Nanobody substitutions against a PAAR motif protein

The target was a PAAR motif protein, from a family known for capping the spike of the bacterial type VI secretion system.

The target sequence, which may be one domain of the protein: MGQPAAKQGDKIVGVDIHIVMVPTPAGEVPTPLPHPFAGTIDGGLSSNVKINGKPAATVSSTATNSPKHIPTPPGTRFQKQPTDKATIQMGSFTVKINGKQAARMGDVAMTCNDPTDAPMGTVVTVGAPTVMIG

The starting binder, a nanobody (VHH): QVQLVESGGRLVQTGGSLRLSCAASGDTFRIKVMGWFRQAPGKEREFVAAISWFNGNPYYADSVAGRFTISRDNAKNTVALQMNSLKPEDTAIYYCAASLGYPDGDDFDYWGQGTQVTVSS

Computed backbone of the complex, before any changes:
């Protein structure tokens, strides 16, 4: 028993914390607020191993948040522009693809966060699971 | 510093079940992954199971998948290994391990003393 293998087109989902600037009568107040992240795995993929016809994902594979983060109300601007990127941080202990841990549903990803990237993302596979990894 | 104390190892019959527990103490808020490894006499230490502390995502060696379940008790800073359908080849010293990073093998930062599991024919 294992988890579905991850591939190009699968998602990384989570909730990012970004500092937004909230207007008050006394000025703007930096305020950490939640920002939903939903990225598609689109980079750092295997060149030669495929899952359901798509390049396999591994540790270090990347995803792009789309749509890009916008400041959570009542914030009107970000203190620091989010990168809108996630990177898979850990994968299988038993299966490697091109020397990197194979990624699977449930694996932890770093997402953009303030003040620094944080392990707030989770890999979510899409479609029927054909390859299972422990 | 993190200290790990395993418990629950004992003699059981083939087909039996056993639950191991590992209590973490000390600077535990920095732990990112906990896991179990085992070493049989004359063999190399091998990976058994791991769990990501952030989201509870489990990992298993092929030899134990479907028979063993790793779980986390959030309230007690403990990790458990439920071992079902035990076989003589599961006989080993079982070690709890904890990592402050994201390991890809046995490169965990802290290790317990081990607990003996013996599965009789």
């Amino acid at each position: 028993m294992g988890q579905p293998a991850a591939k190009q087109g699968d998602k990384i989902v989570g909730v990012d914390i970004h500092i937004v600037m909230v207007p008050t009568p006394a000025g703007e107040v930096p305020t950490p607020l939640p920002h939903p992240f939903a990225g598609t795995i689109d980079g750092g993929l295997s060149s030669n191993v495929k899952i359901n016809g798509k390049p396999a994902a591994t540790v270090s594979s990347t995803a792009t948040n789309s749509p890009k983060h916008i400041p959570t109300p009542p914030g009107t601007r970000f203190q620091k522009q989010p990168t809108d990127k996630a990177t898979i941080q850990m994968g299988s202990f038993t299966v490697k693809i091109n020397g990197k841990q194979a990624a699977r549903m449930g694996d932890v990803a770093m997402t953009c966060n303030d003040p620094t990237d944080a392990p707030m993302g989770t890999v979510v596979t899409v479609g029927a699971p054909t390859v299972m990894i422990g | 510093q993190v200290q790990l104390v395993e418990s629950g190892g004992r003699l059981v019959q083939t087909g039996g079940s056993l639950r191991l527990s590992c209590a973490a103490s000390g600077d535990t808020f920095r732990i990112k992954v906990m896991g179990w490894f085992r070493q049989a006499p004359g063999k190399e230490r091998e990976f058994v199971a791991a769990i990501s502390w952030f989201n509870g995502n489990p990992y298993y060696a092929d030899s134990v998948a479907g028979r063993f379940t790793i779980s986390r008790d959030n309230a007690k800073n403990t990790v458990a290994l439920q071992m079902n359908s035990l076989k003589p080849e599961d006989t080993a010293i079982y070690y709890c391990a904890a990592s402050l990073g994201y390991p890809d093998g046995d490169d965990f930062d802290y290790w317990g003393q081990g607990t003996q599991v013996t599965v009789s024919s």

The site consisted mostly of target loops. The stretch from Gln89 to Thr94 presented the hydrophobic side chains of Met90 and Phe93, with Lys96, Gln101, Arg104 and Pro119 also at the interface, and a strand contributed Gly106, Asp107 and Val108. Numbering is sequential along each chain and follows no antibody scheme.

In the starting nanobody, CDR2 hydrogen-bonded to the target around Arg104, Gly106 and Asp107. Residues from all three CDRs and the framework gathered around the target's Met90 and Phe93. All structures and binding outcomes here were predicted in silico, and none was measured. Each mutant was compared with the parent sequence, meaning the best design at that point.

N57R, in CDR2, was predicted to weaken binding greatly. The binder's Asn57 had hydrogen-bonded to the target's Arg104, Asp107 and Gly106 backbone. Arginine kept the Gly106 contacts and reached target Val108 but lost the other bonds, and binder Asn55 and Pro58 lost hydrogen bonds too. A long cation was probably a poor fit beside the target's own arginine.

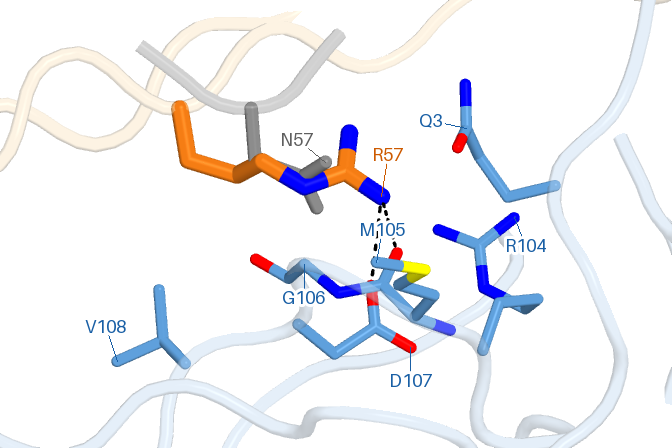
N57R beside target Arg104, Gly106, Asp107 and Val108, with the old side chain in gray, the new one in orange and target residues in blue. Only one of the repeated predictions is pictured each time, with dashes for its possible hydrogen bonds; some don't hold up in repeat predictions, and the text doesn't count them.

P103H, in CDR3, ranked far lower than the parent sequence. Proline had rested against the target's Phe93 while its backbone bonded to target Gln101, and the mutant could not be placed on the target with confidence. Histidine may have been too bulky, or the loop may have needed proline's rigidity.

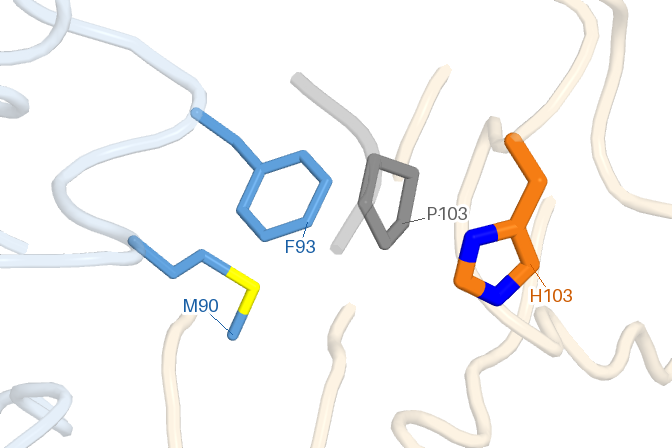
P103H laid onto the parent's pose, with target Met90 and Phe93.

With Y102W, in CDR3, predicted affinity increased. Tryptophan preserved tyrosine's contacts with the target's Gln89, Met90 and Val108 and extended to Pro119. Binder Pro103 also gained contact with target Met90, while binder Tyr59 stopped packing against target Asp107 but kept its hydrogen bond. The larger ring plausibly covered this mostly nonpolar patch more fully. This mutant became the parent sequence.

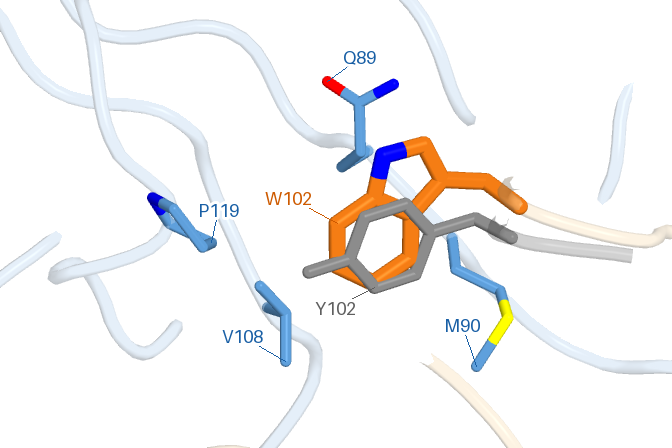
Y102W with target Gln89, Met90, Val108 and Pro119.

F54V, in CDR2, was predicted to be beneficial and was carried forward. Phenylalanine in the parent and valine in the mutant both lay against the target's Pro119, so the contacts did not explain the gain. One possibility is that a compact side chain fitted better now that binder Trp102 touched the same proline.

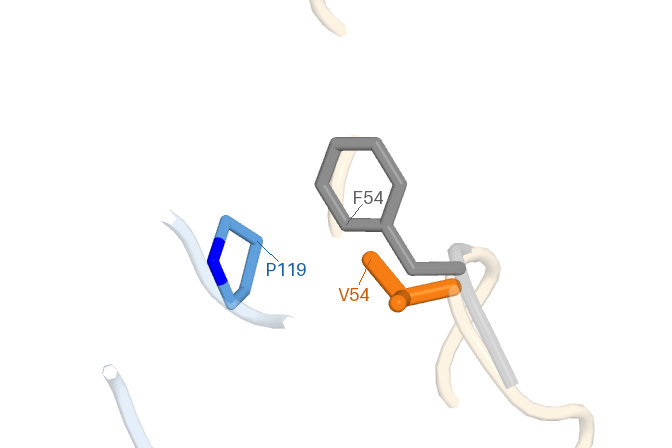
F54V next to target Pro119.

Y59D, in CDR2, brought a large predicted loss. The binder's Tyr59 had lain along the target from Met90 to Phe93, touched Arg104 and hydrogen-bonded to Asp107. No reliable binding arrangement emerged with aspartate, which removed the aromatic surface and would presumably have put a negative charge near target Asp107.

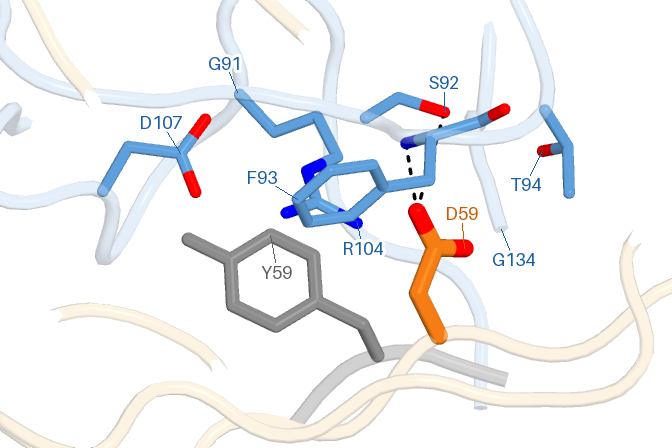
Y59D with target Gly91, Ser92, Phe93, Arg104 and Asp107.

W102S was predicted to be strongly deleterious. Tryptophan had spanned the target's Gln89, Met90, Val108 and Pro119, and with serine the modelled complex became uncertain. Taken with the earlier tyrosine, this suggested that the position rewarded a broad aromatic surface.

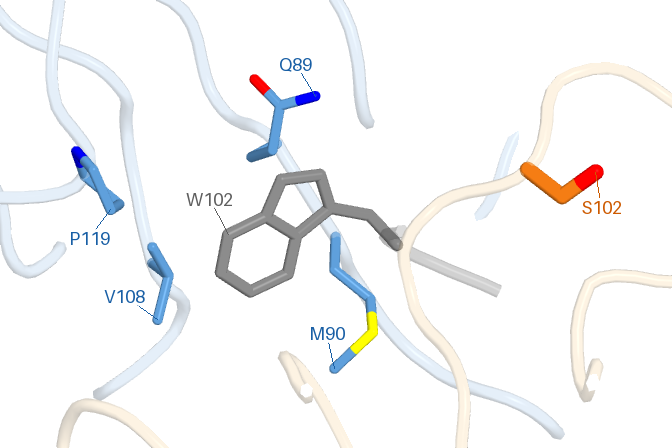
W102S superimposed on the parent's pose, with target Gln89, Met90, Val108 and Pro119.

D104R, in CDR3, was predicted to strengthen binding. Aspartate had formed a salt bridge with the target's Lys96 and leaned on Gln101. The binder's new arginine gave up that bridge, packed against target Val59 and Gln101, and hydrogen-bonded to Gln101 and the Gln89 backbone. Its reach and donor groups apparently outweighed the lost ion pair, as can happen when a salt bridge is exposed to water. The parent sequence now carried Y102W+F54V+D104R.

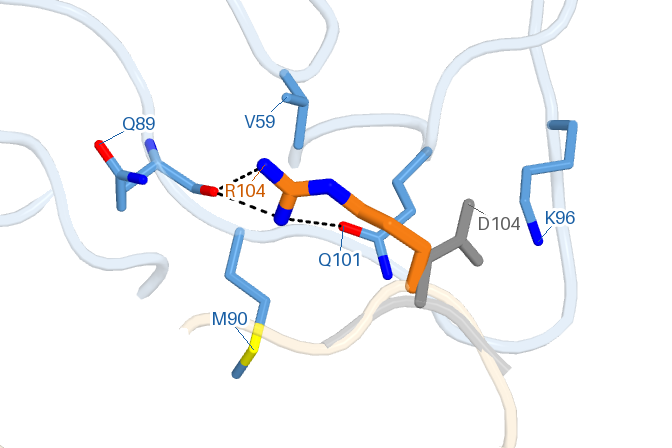
D104R among target Val59, Gln89, Met90, Lys96 and Gln101.

With P103M, predicted affinity decreased sharply. Proline by now touched both Met90 and Phe93 of the target and retained its backbone bond to Gln101, whereas the methionine mutant had no dependable placement. Hydrophobicity alone therefore seemed insufficient, pointing to proline's compact shape or its restraint of the backbone.

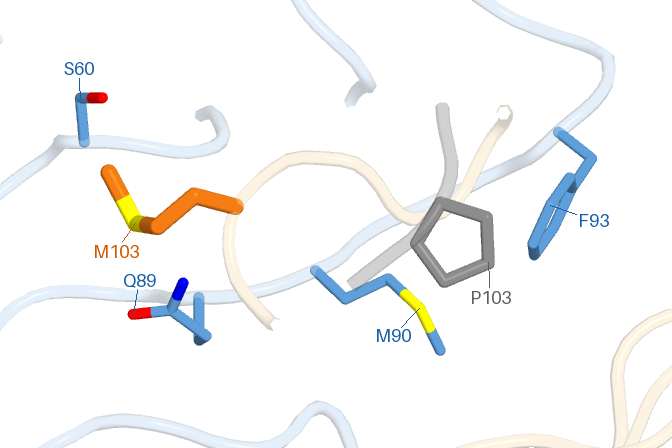
P103M laid onto the parent's pose, near target Gln89, Met90 and Phe93.

A50V, in CDR2, ranked far lower. Alanine had sat against the target's Phe93, and the valine mutant's position on the target was left in doubt. Binder Phe47, Tyr59, Pro103 and Phe108 also contacted that ring, so there was probably little room for a branched side chain.

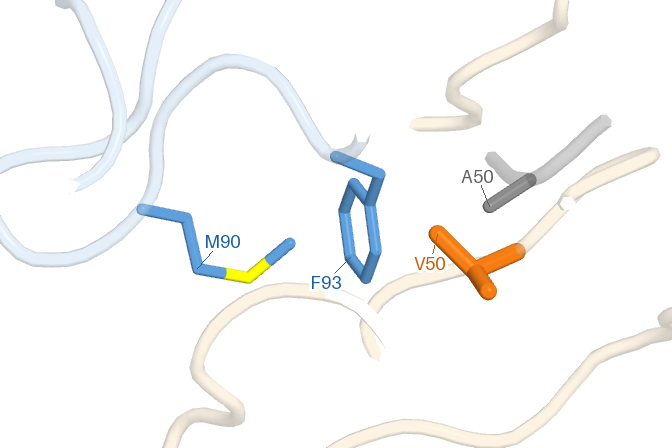
A50V with target Met90 and Phe93.

N55P, in CDR2, was predicted to be deleterious. Asparagine had hydrogen-bonded to the target's Gly106 backbone, while proline only grazed Val108 and Pro119. Binder Asn57 lost its bond to target Arg104 and shifted its packing from Gly106 to Val108. Binder Tyr59 gained bonds to the backbone of target Met90 and Val108, but these apparently did not make up for the disturbed asparagine network.

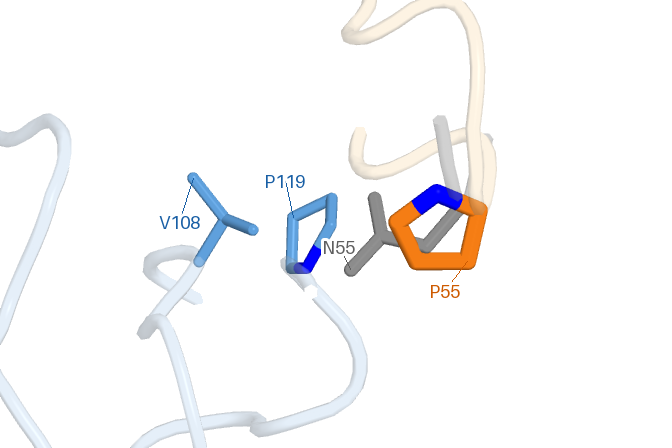
N55P with target Val108 and Pro119, the parent binder laid onto the mutant's pose.

N55E produced a large predicted loss. Glutamate lay against the target's Pro119 and made no bond to Gly106, and binder Asn57 lost its own bonds to target Arg104 and Gly106. New contacts with target Val108 did not compensate. Neither glutamate nor proline has asparagine's side-chain donor, which may explain why both unsettled the loop.

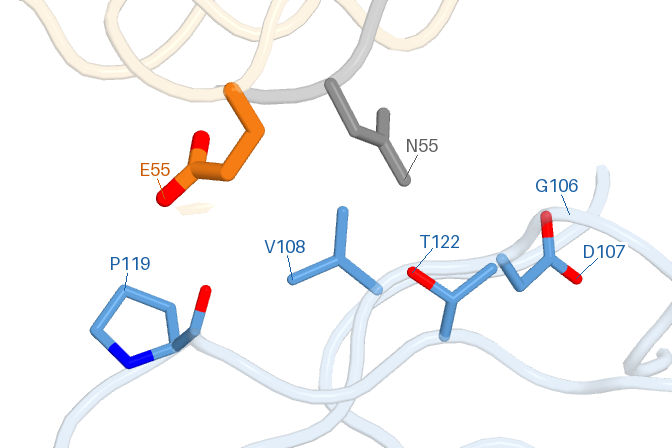
N55E with target Gly106, Asp107, Val108, Pro119 and Thr122.

Y59W was predicted to weaken binding severely. Tryptophan packed against the same target residues as tyrosine, but it bonded to the Gly91 backbone in place of Asp107, and binder Asn57 lost its bond to target Arg104. An aromatic ring was apparently not enough here without tyrosine's dimensions and hydroxyl.

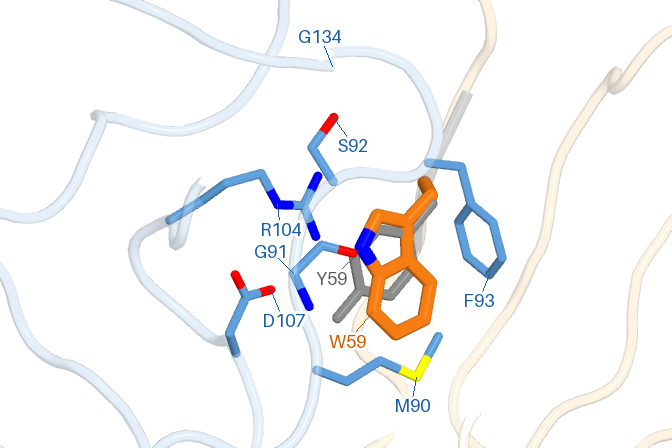
Y59W with the target's Met90 to Phe93 stretch, Arg104 and Asp107.

The Y59K mutant ranked far below the parent sequence. Lysine could in principle have paired with the target's Asp107, tyrosine's hydrogen-bond partner, yet no convincing complex was obtained. A flexible charged chain probably could not replace a flat ring lying along the target loop.

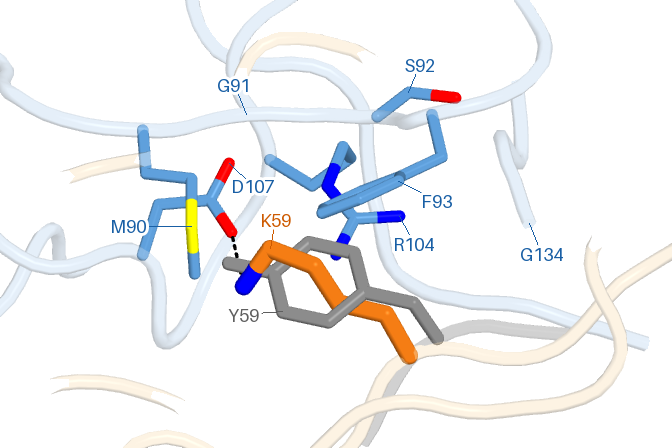
Y59K near target Met90, Gly91, Ser92, Phe93, Arg104 and Asp107.

For P103N, the decrease in predicted affinity was large. Asparagine only brushed the target's Val59, Gln89, Met90 and Gln101, without proline's packing on Phe93. The neighbouring binder Arg104 also lost its hydrogen bonds to target Gln89 and Gln101. In keeping with the histidine and methionine mutants, this suggested that proline both filled a hydrophobic spot and held CDR3 in shape.

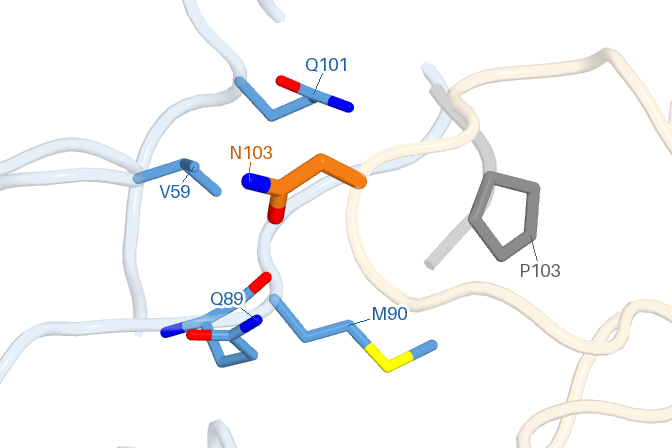
N replacing proline in P103N, with target Val59, Gln89, Met90 and Gln101 and the parent binder laid onto the mutant's pose.

S52R, in CDR2, was predicted to be highly deleterious. Serine had made only marginal contact with the target's Val108, but with arginine the binding geometry could not be trusted. Lost contacts hardly accounted for this, and a lack of space for a long charged side chain seemed more likely.

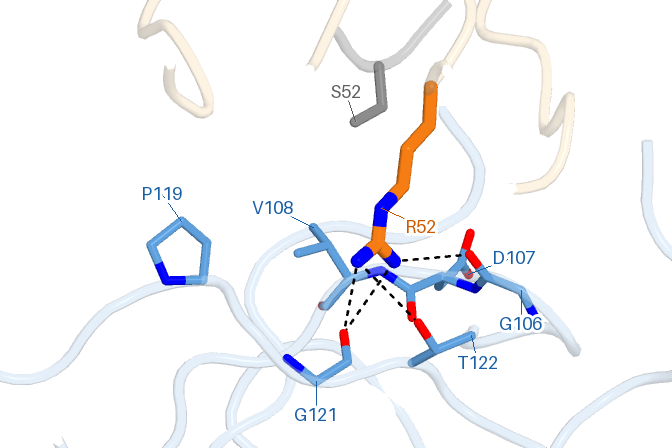
S52R with target Gly106, Asp107, Val108, Pro119 and Thr122.

V54I was predicted to be neutral, and valine was retained. Valine had packed against the target's Pro119, whereas isoleucine lightly touched Val108 and Pro119. Since both ranked about equally and valine had outranked phenylalanine, modest size may have mattered more than close packing.

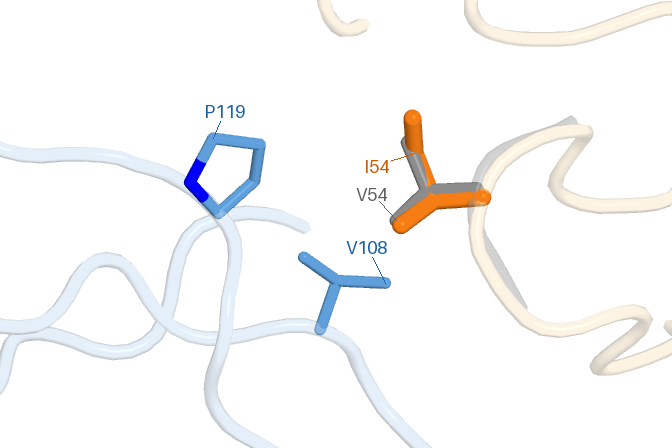
V54I beside target Val108 and Pro119.

Y59A led to a steep predicted loss. Alanine lacked both the ring that had covered the target's Met90 to Phe93 stretch and the hydroxyl that had bonded to Asp107, and the mutant's placement was unreliable. Because alanine added neither charge nor bulk, the result implied that tyrosine's own interactions were needed.

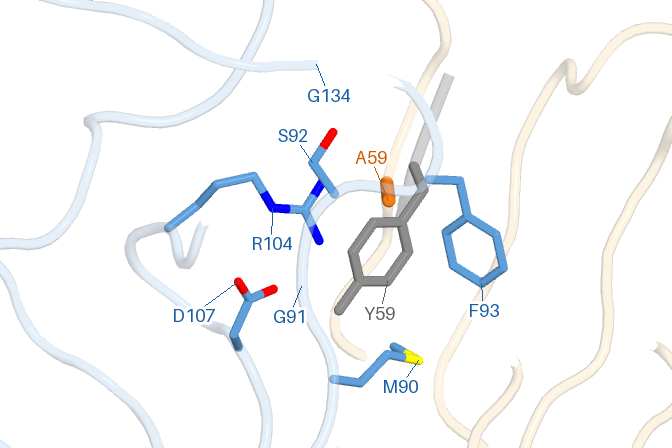
Y59A with target Met90, Gly91, Ser92, Phe93, Arg104 and Asp107.

The best design overall was F54V+Y102W+D104R. It ranked far higher than the starting nanobody, and its interface was predicted with confidence.

Its sequence: QVQLVESGGRLVQTGGSLRLSCAASGDTFRIKVMGWFRQAPGKEREFVAAISWVNGNPYYADSVAGRFTISRDNAKNTVALQMNSLKPEDTAIYYCAASLGWPRGDDFDYWGQGTQVTVSS

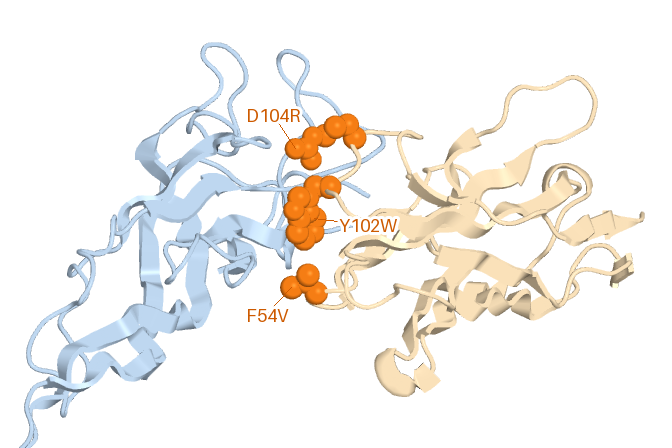
The whole final complex, with the target in pale blue, the binder in pale orange and the side chains of F54V+Y102W+D104R as orange spheres.

Overall, the predictions favored a binder that enclosed the target's Met90 and Phe93 while hydrogen-bonding to its Arg104, Gly106 and Asp107. On the binder, that meant tyrosine at 59, proline at 103, a small alanine at 50 and asparagines at 55 and 57, supported by Val33, Phe47, Pro58 and Phe108, which were not varied. They also favored a large aromatic at 102 reaching target Pro119, a modest aliphatic side chain at 54, and arginine at 104 to engage target Gln89 and Gln101. The changes to avoid, on predicted binding, were added bulk at 50 or 52, long charged residues at 55 or 57, proline at 55, a small polar residue at 102, and every tested replacement of the binder's Tyr59 or Pro103.